# Mutating a nanobody against a Hakubella nuclease-domain protein

The nanobody covers a patch of strands, loops and a helix, where acidic side chains lie beside aromatic and aliphatic ones. This surface belongs to the Phage-Barnase-EndoU-ColicinE5/D-RelE like nuclease 2 domain-containing protein of Candidatus Hakubella thermalkaliphila. All structures and binding changes here are computed, and none has been confirmed by measurement.

Target sequence: MRHKQSKLLSVPRKFLVKDPRGKEVILTEAGWVEHILADHGELASYLEYLEQTITDPDRIYKSQWDNASELYLRRSSIATGPFQGYHIVVVVRWCLESLRLIGVVTTGYVTSDDKIGGELRWQRSNQ

Starting nanobody: QVQLVESGGGLVQAGGSLRLSCAASRRISDNFMMAWFRQAPGKEREFVAKISWGTGYATYGDSVKGRFTISRDNAEYLVYLQMDSLKPEDTAVYYCAAYDILMPRPVDERFYYWGQGTQVTVSS

Modelled complex:
């Protein structure tokens, strides 16, 4: 019996990757253009850093504003440019679609402050 | 809870300049966007400019590009709007606004916090 494909998996995307817990996270083309770049056009060349924040974060926190969202933090990950040494935060909203749990990137930003409020959900073990 | 208070409005002749300020009631976190909107009598509220608090990256409405500059002072929790080459069409109440990008809202409902506004009048 063939299962219906998730609508999220059929739209254009910048990436579909797994986080350290094995959970799938997608950044759609619409999410990149309409949400991330709309607020943060300065991040246009930073797509690889956003992807790395999902695949190789330092910490993952529960959102204080939305029970279905988590915040991925990767510290000091930007190697060059005006944001050298800044931390990256990527926000993911968890959706159940066609019996498939998929995280959708809803926004992201860079910050010099690595203190993120909320319940810690995951942490890199070598720290 | 953030409270925003605008200042610096007034009467100015066409071609002149004016700087608006917006003071926030407390520390603004890097995940905030700060903005200016304006509303002329009988017209809908119009986007003027916005700035990322964390990076200082700014974008502008088409009608003010090249004439207006948004900026911020992180240490004093201030946002500025420098308005140059003013025209009578710039006459409006100017509002400071802010939203936290971590709060999940539709794009058209983003601005949660609004000041009470400051009047700018540009005479011909």
């Amino acid at each position: 019996m063939r299962h219906k494909q998730s609508k999220l998996l059929s739209v254009p995307r910048k990436f579909l990757v797994k986080d350290p817990r094995g959970k799938e996270v997608i950044l759609t083309e619409a999410g990149w253009v309409e949400h991330i770049l709309a607020d943060h056009g300065e991040l246009a060349s930073y797509l690889e850093y956003l992807e790395q924040t999902i695949t190789d974060p330092d910490r993952i926190y529960k959102s204080q504003w939305d029970n279905a969202s988590e915040l991925y933090l990767r510290r000091s990950s930007i190697a060059t440019g005006p944001f050298q040494g800044y931390h990256i935060v990527v926000v993911v909203r968890w959706c159940l679609e066609s019996l498939r749990l998929i995280g959708v990137v809803t926004t992201g930003y860079v910050t010099s402050d690595d203190k993120i409020g909320g319940e810690l959900r995951w942490q890199r073990s070598n720290q | 809870q953030v409270q925003l208070v605008e200042s610096g409005g007034g009467l100015v002749q066409a071609g002149g300049s004016l700087r608006l300020s917006c003071a926030a009631s407390r520390r603004i976190s890097d995940n905030f966007m700060m903005a200016w909107f304006r509303q002329a009598p009988g017209k809908e509220r119009e986007f003027v400019a916005k700035i990322s608090w964390g990076t200082g990256y700014a974008t502008y409405g088409d009608s003010v590009k090249g004439r207006f500059t948004i900026s911020r002072d992180n240490a004093e929790y201030l946002v500025y709007l420098q308005m140059d080459s003013l025209k009578p069409e710039d006459t409006a109440v100017y509002y400071c606004a802010a939203y936290d990008i971590l709060m999940p809202r539709p794009v058209d409902e983003r601005f949660y916090y609004w000041g009470q506004g400051t009047q700018v009048t540009v005479s011909s």

Numbering is sequential along each chain, with no antibody scheme. Each mutant is built from and compared with the working design, the best so far.

## N31->R, I101->T and P106->Y

In the binder, N31 (CDR1) rests on target Y109, I101 (CDR3) lies against target T107 and Y109, and P106 (CDR3) has no stable contact. The mutant underperforms in silico. R31 keeps its partner and Y106 reaches target H35, but T101 only grazes the surface, so lost hydrophobic packing may be the cost.

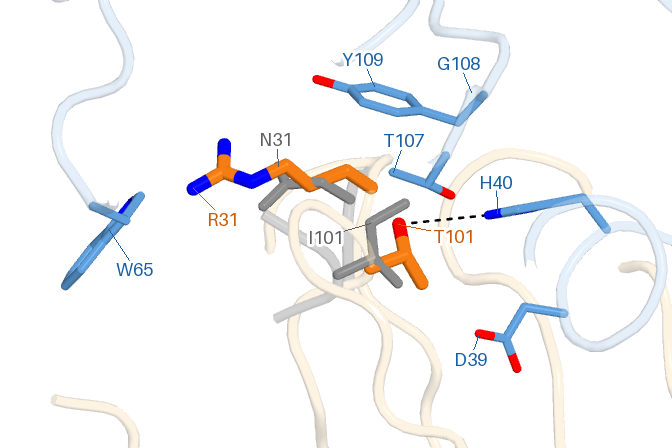
I101->T and N31->R near target T107 and Y109, with old side chains gray, new ones orange and target residues blue. Each close-up shows one of several predicted models, with close polar atoms joined by dashes; the text follows the consensus of the predictions, so the two can differ.

## G54->K

G54 in CDR2 just brushes target Y86. Predicted affinity falls sharply with lysine. No reliable binding pose emerges, leaving the cause unclear.

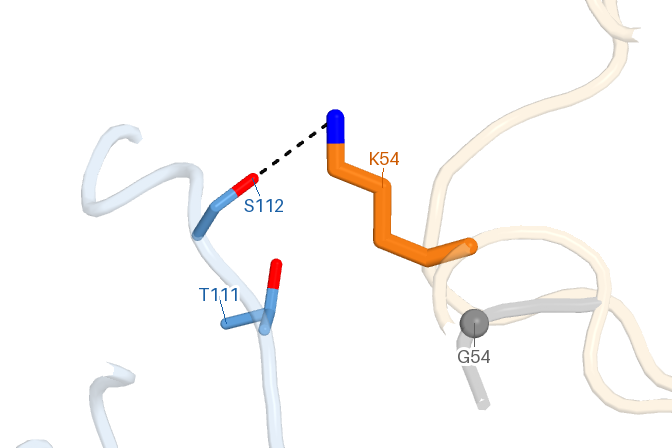
G54->K beside target T111 and S112.

## P106->Y

This time the unengaged CDR3 proline changes alone. The mutation is predicted to boost binding and enters the working design. Y106 lightly touches target H35, D39, T106 and T107, suggesting that the longer side chain spans a gap. The first mutant's loss therefore points to R31, T101 or both.

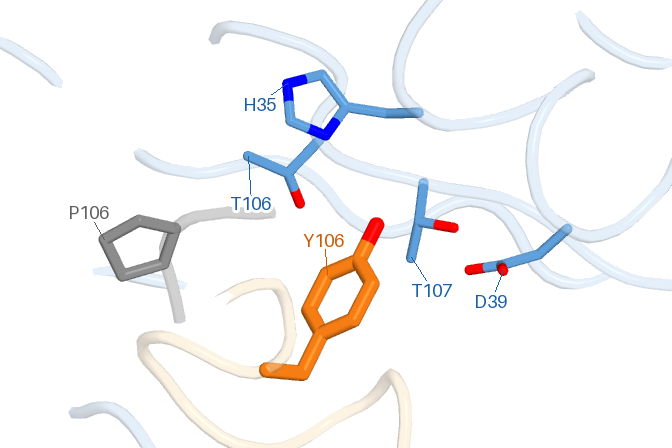
P106->Y near target H35, D39, T106 and T107, with the old binder superimposed on the new pose.

## L102->V, P104->S and V107->S

Along CDR3, L102 contacts target L71, P104 sits against target W65 and D66, and V107 skims target H35. This mutant is a much poorer predicted binder. V102 finds target V91 and Y109, but neither serine holds a contact. Losing the proline's packing and rigidity is one plausible cause.

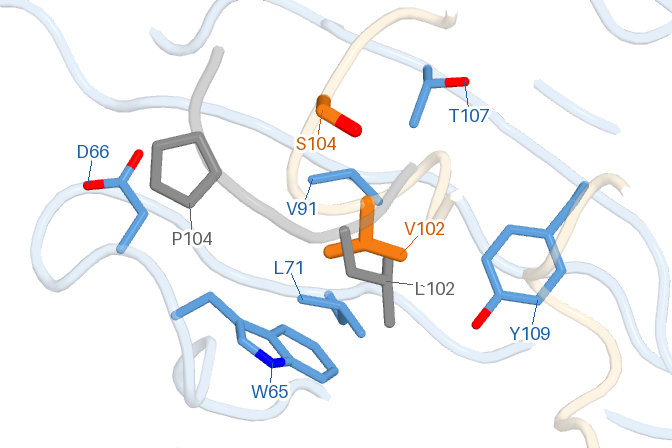
L102->V and P104->S among target W65, D66, L71, V91 and Y109.

## Y57->N and Y106->H

Y57 in CDR2 lies over target G41 and E42, while binder Y106 makes light contacts around target H35. Together the mutations are predicted to diminish binding greatly, and the model finds no convincing pose. Both shrink a tyrosine, so either could remove useful surface.

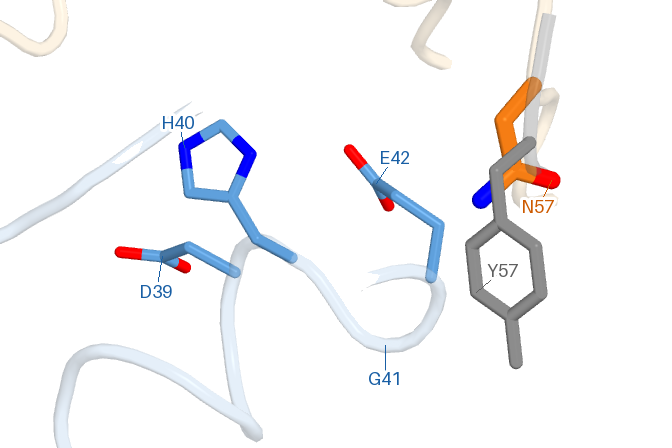
Y57->N beside target D39, H40, G41 and E42.

## K50->H, Y99->V and D100->Y

K50 in CDR2 forms a salt bridge with target D39 and hydrogen-bonds to the target A38 backbone. In CDR3, Y99 also hydrogen-bonds to that aspartate, and D100 grazes target W65. The mutant underperforms badly in silico, with no dependable pose. Stripping two polar partners from an acidic side chain is a likely cost, though no single mutation is isolated.

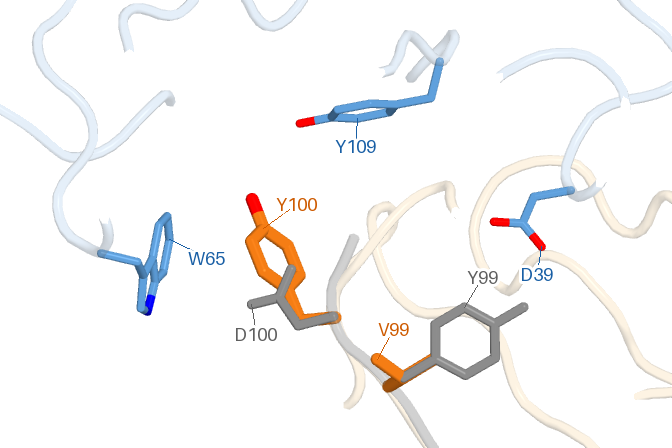
D100->Y and Y99->V near target D39, W65 and Y109, overlaid on the earlier design's pose.

## M103->R

M103 in CDR3 leans on target W65. Predicted affinity holds about level, and the working design stays. Arginine covers the same ring, apparently an adequate substitute. Binder D100 gains a hydrogen bond to that tryptophan, while Y99 loses its packing against target D39.

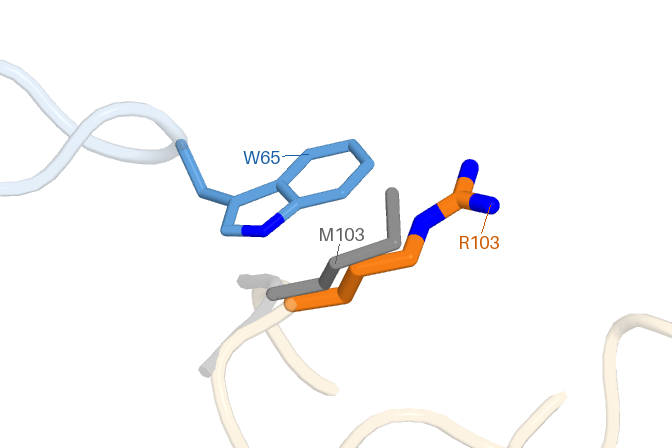
M103->R against target W65.

## S52->A, G54->K and M103->R

In CDR2, S52 brushes target H40 and E42, and G54 brushes target Y86; M103 rests on target W65. The combination outperforms by a wide margin in silico and becomes the working design.

K54 now lies along target Y86, V110 and T111 and hydrogen-bonds to target S112, using both its hydrocarbon stem and polar tip. A52 makes only light contacts, and R103 keeps the tryptophan. Since G54->K alone fared poorly, lysine seems to depend on context, perhaps the nearby alanine or the previously added Y106.

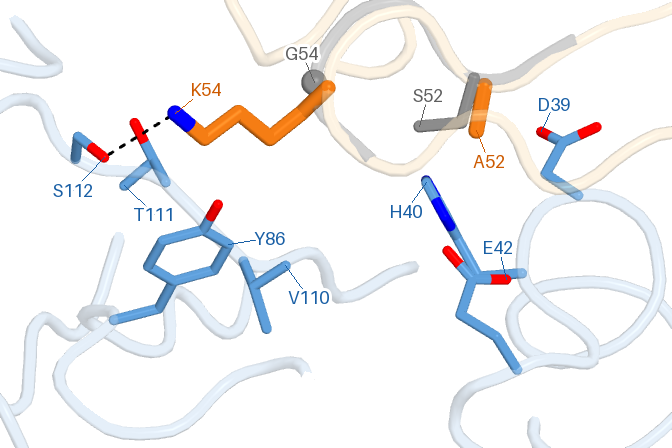
G54->K and S52->A near target H40, E42, Y86, V110, T111 and S112.

## A52->N

Binder A52 sits in light contact with target D39, H40 and E42. Asparagine makes a far poorer predicted binder, without a trustworthy pose. A space that accepts serine and alanine may be too tight for it.

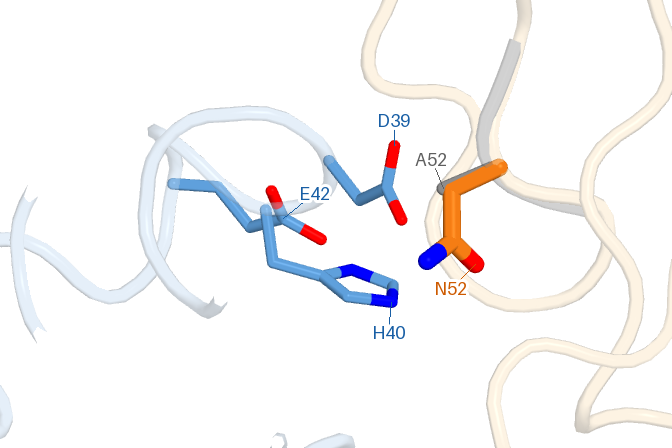
A52->N near target D39, H40 and E42, placed on the earlier design's pose.

## L102->I, R103->Y and Y106->F

In CDR3, L102 meets target L71 and Y109, R103 covers target W65, and Y106 skims target H35. Predicted affinity falls steeply. With no credible pose, the effects of altered branching, an added ring and a missing hydroxyl cannot be separated.

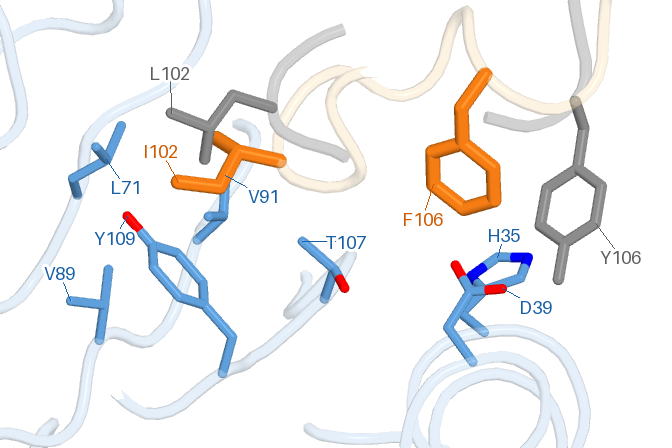
L102->I and Y106->F near target H35, L71, V91 and Y109, overlaid on the earlier design's pose.

## M33->L

M33 in CDR1 presses against target D39. Predicted binding is essentially unchanged, so methionine stays. Leucine makes the same contact, suggesting that similar bulk suffices. Binder R105 gains contact with target H35, while Y99 loses its hydrogen bond to target D39.

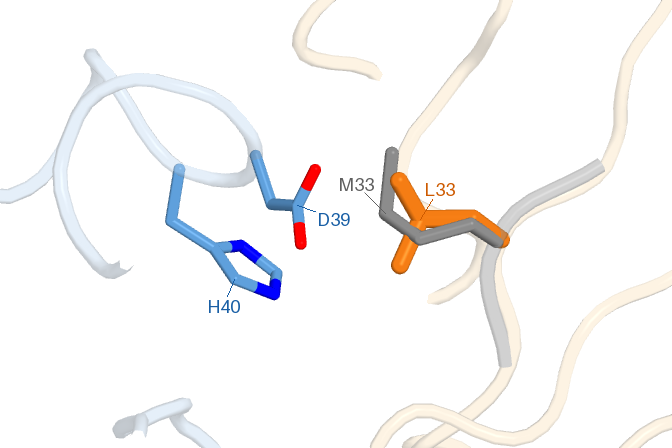
M33->L beside target D39 and H40.

## T55->K

T55 in CDR2 hydrogen-bonds to target E42 and nestles against it and target F83. Lysine is predicted to diminish binding severely, and no reliable pose appears. Although its charge complements the glutamate, it is probably too long for a spot that fits threonine.

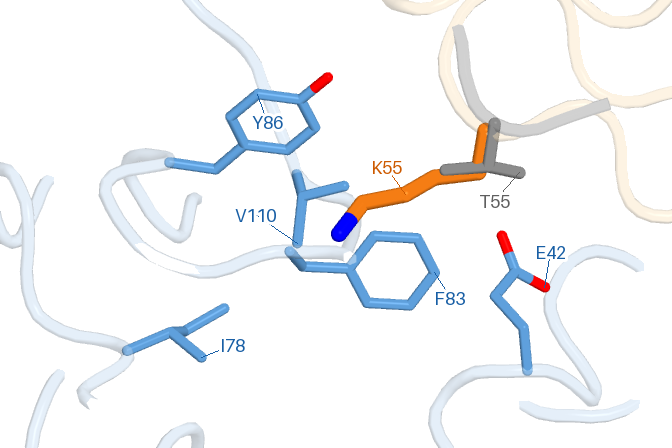
T55->K near target E42, F83 and Y86, placed on the earlier design's pose.

## L102->V and R110->K

In CDR3, L102 contacts target L71 and Y109, while R110 has no lasting target contact. This pair gives a better predicted binder and is carried forward. V102 keeps both partners and adds target W65, binder Y106 gains a hydrogen bond to target H35, and K110 remains unengaged.

The smaller valine may let the loop settle, though neither mutation is tested alone. Its presence here also casts suspicion on the serines in the earlier L102->V mutant.

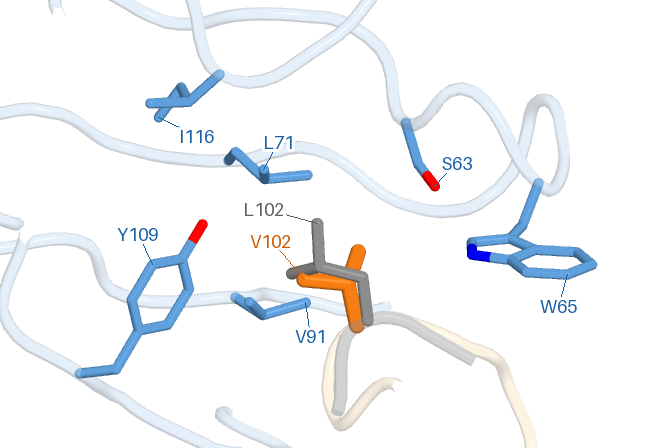
L102->V among target W65, L71, V91 and Y109.

## I101->V

Binder I101 lies against target T107 and Y109. Predicted affinity falls with valine. It keeps both partners, but binder Y106 loses its packing on target T107. As with the earlier threonine, a shorter side chain probably fills this space less well.

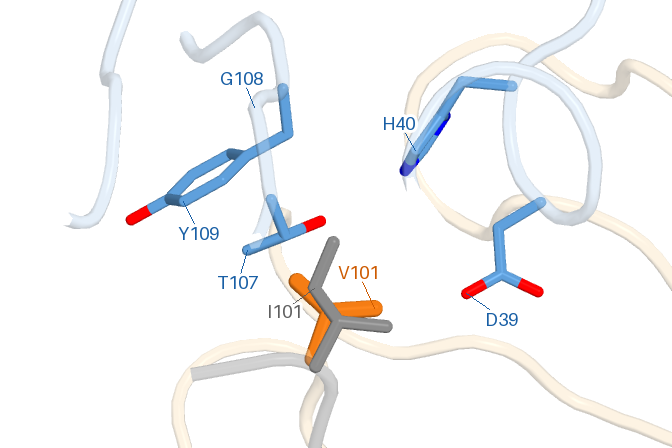
I101->V beside target T107, G108 and Y109.

## K54->L, I101->Y and Y106->H

Binder K54 hydrogen-bonds to target S112 and lines target Y86, V110 and T111. Binder I101 contacts target T107 and Y109, and Y106 engages target H35 and T107. The mutant heavily underperforms in silico and has no convincing pose. Leucine cannot supply lysine's hydrogen bond and tyrosine may crowd position 101, but any of the three could be responsible.

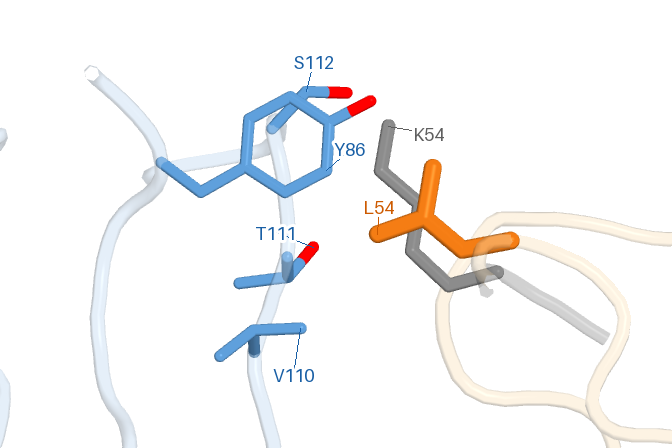
K54->L near target Y86, V110, T111 and S112.

## D100->E

D100 in CDR3 hydrogen-bonds to target W65. Glutamate is predicted to diminish binding greatly. It touches the ring without that bond, and binder Y106 loses its hold on target H35 and T107, although R105 gains a salt bridge to target D39. One extra methylene seems enough to unsettle the loop.

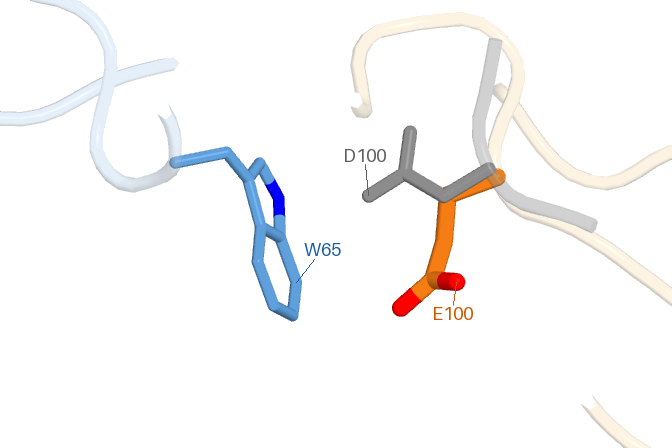
D100->E beside target W65.

## The final design

The best design overall carries S52->A, G54->K, L102->V, M103->R, P106->Y and R110->K. It is a far better predicted binder than the start, with a confidently modelled interface.

Final nanobody: QVQLVESGGGLVQAGGSLRLSCAASRRISDNFMMAWFRQAPGKEREFVAKIAWKTGYATYGDSVKGRFTISRDNAEYLVYLQMDSLKPEDTAVYYCAAYDIVRPRYVDEKFYYWGQGTQVTVSS

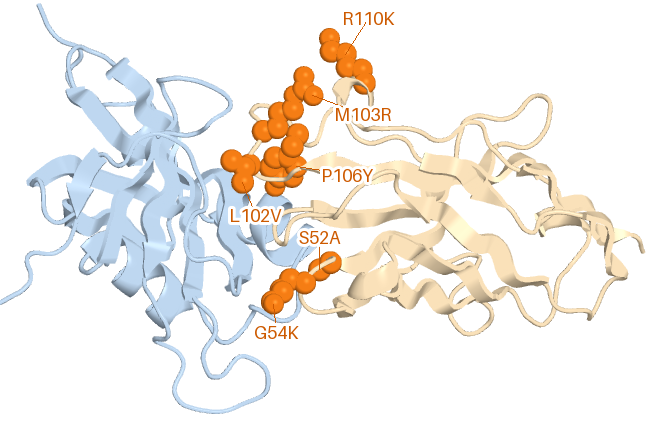
The final complex, with the target pale blue, the binder pale orange and mutated side chains as orange spheres.

## What this target wants

Around target D39 and E42, the predictions favor keeping the binder's polar partners K50, Y99 and T55, with Y57 alongside. They also favor a small residue at binder position 52 and, in that setting, a lysine at 54 that reaches target S112.

On the hydrophobic patch of target W65, L71 and Y109, they favor isoleucine at binder position 101, a compact aliphatic residue at 102 and proline at 104. Aspartate at 100 and tyrosine at 106 add hydrogen bonds to target W65 and H35. Binder positions 33 and 103 tolerate leucine and arginine, respectively, as well as methionine.

The predictions disfavor enlarging binder positions 52, 55 or 100, shortening 101, and replacing several interface residues of CDR3 at once.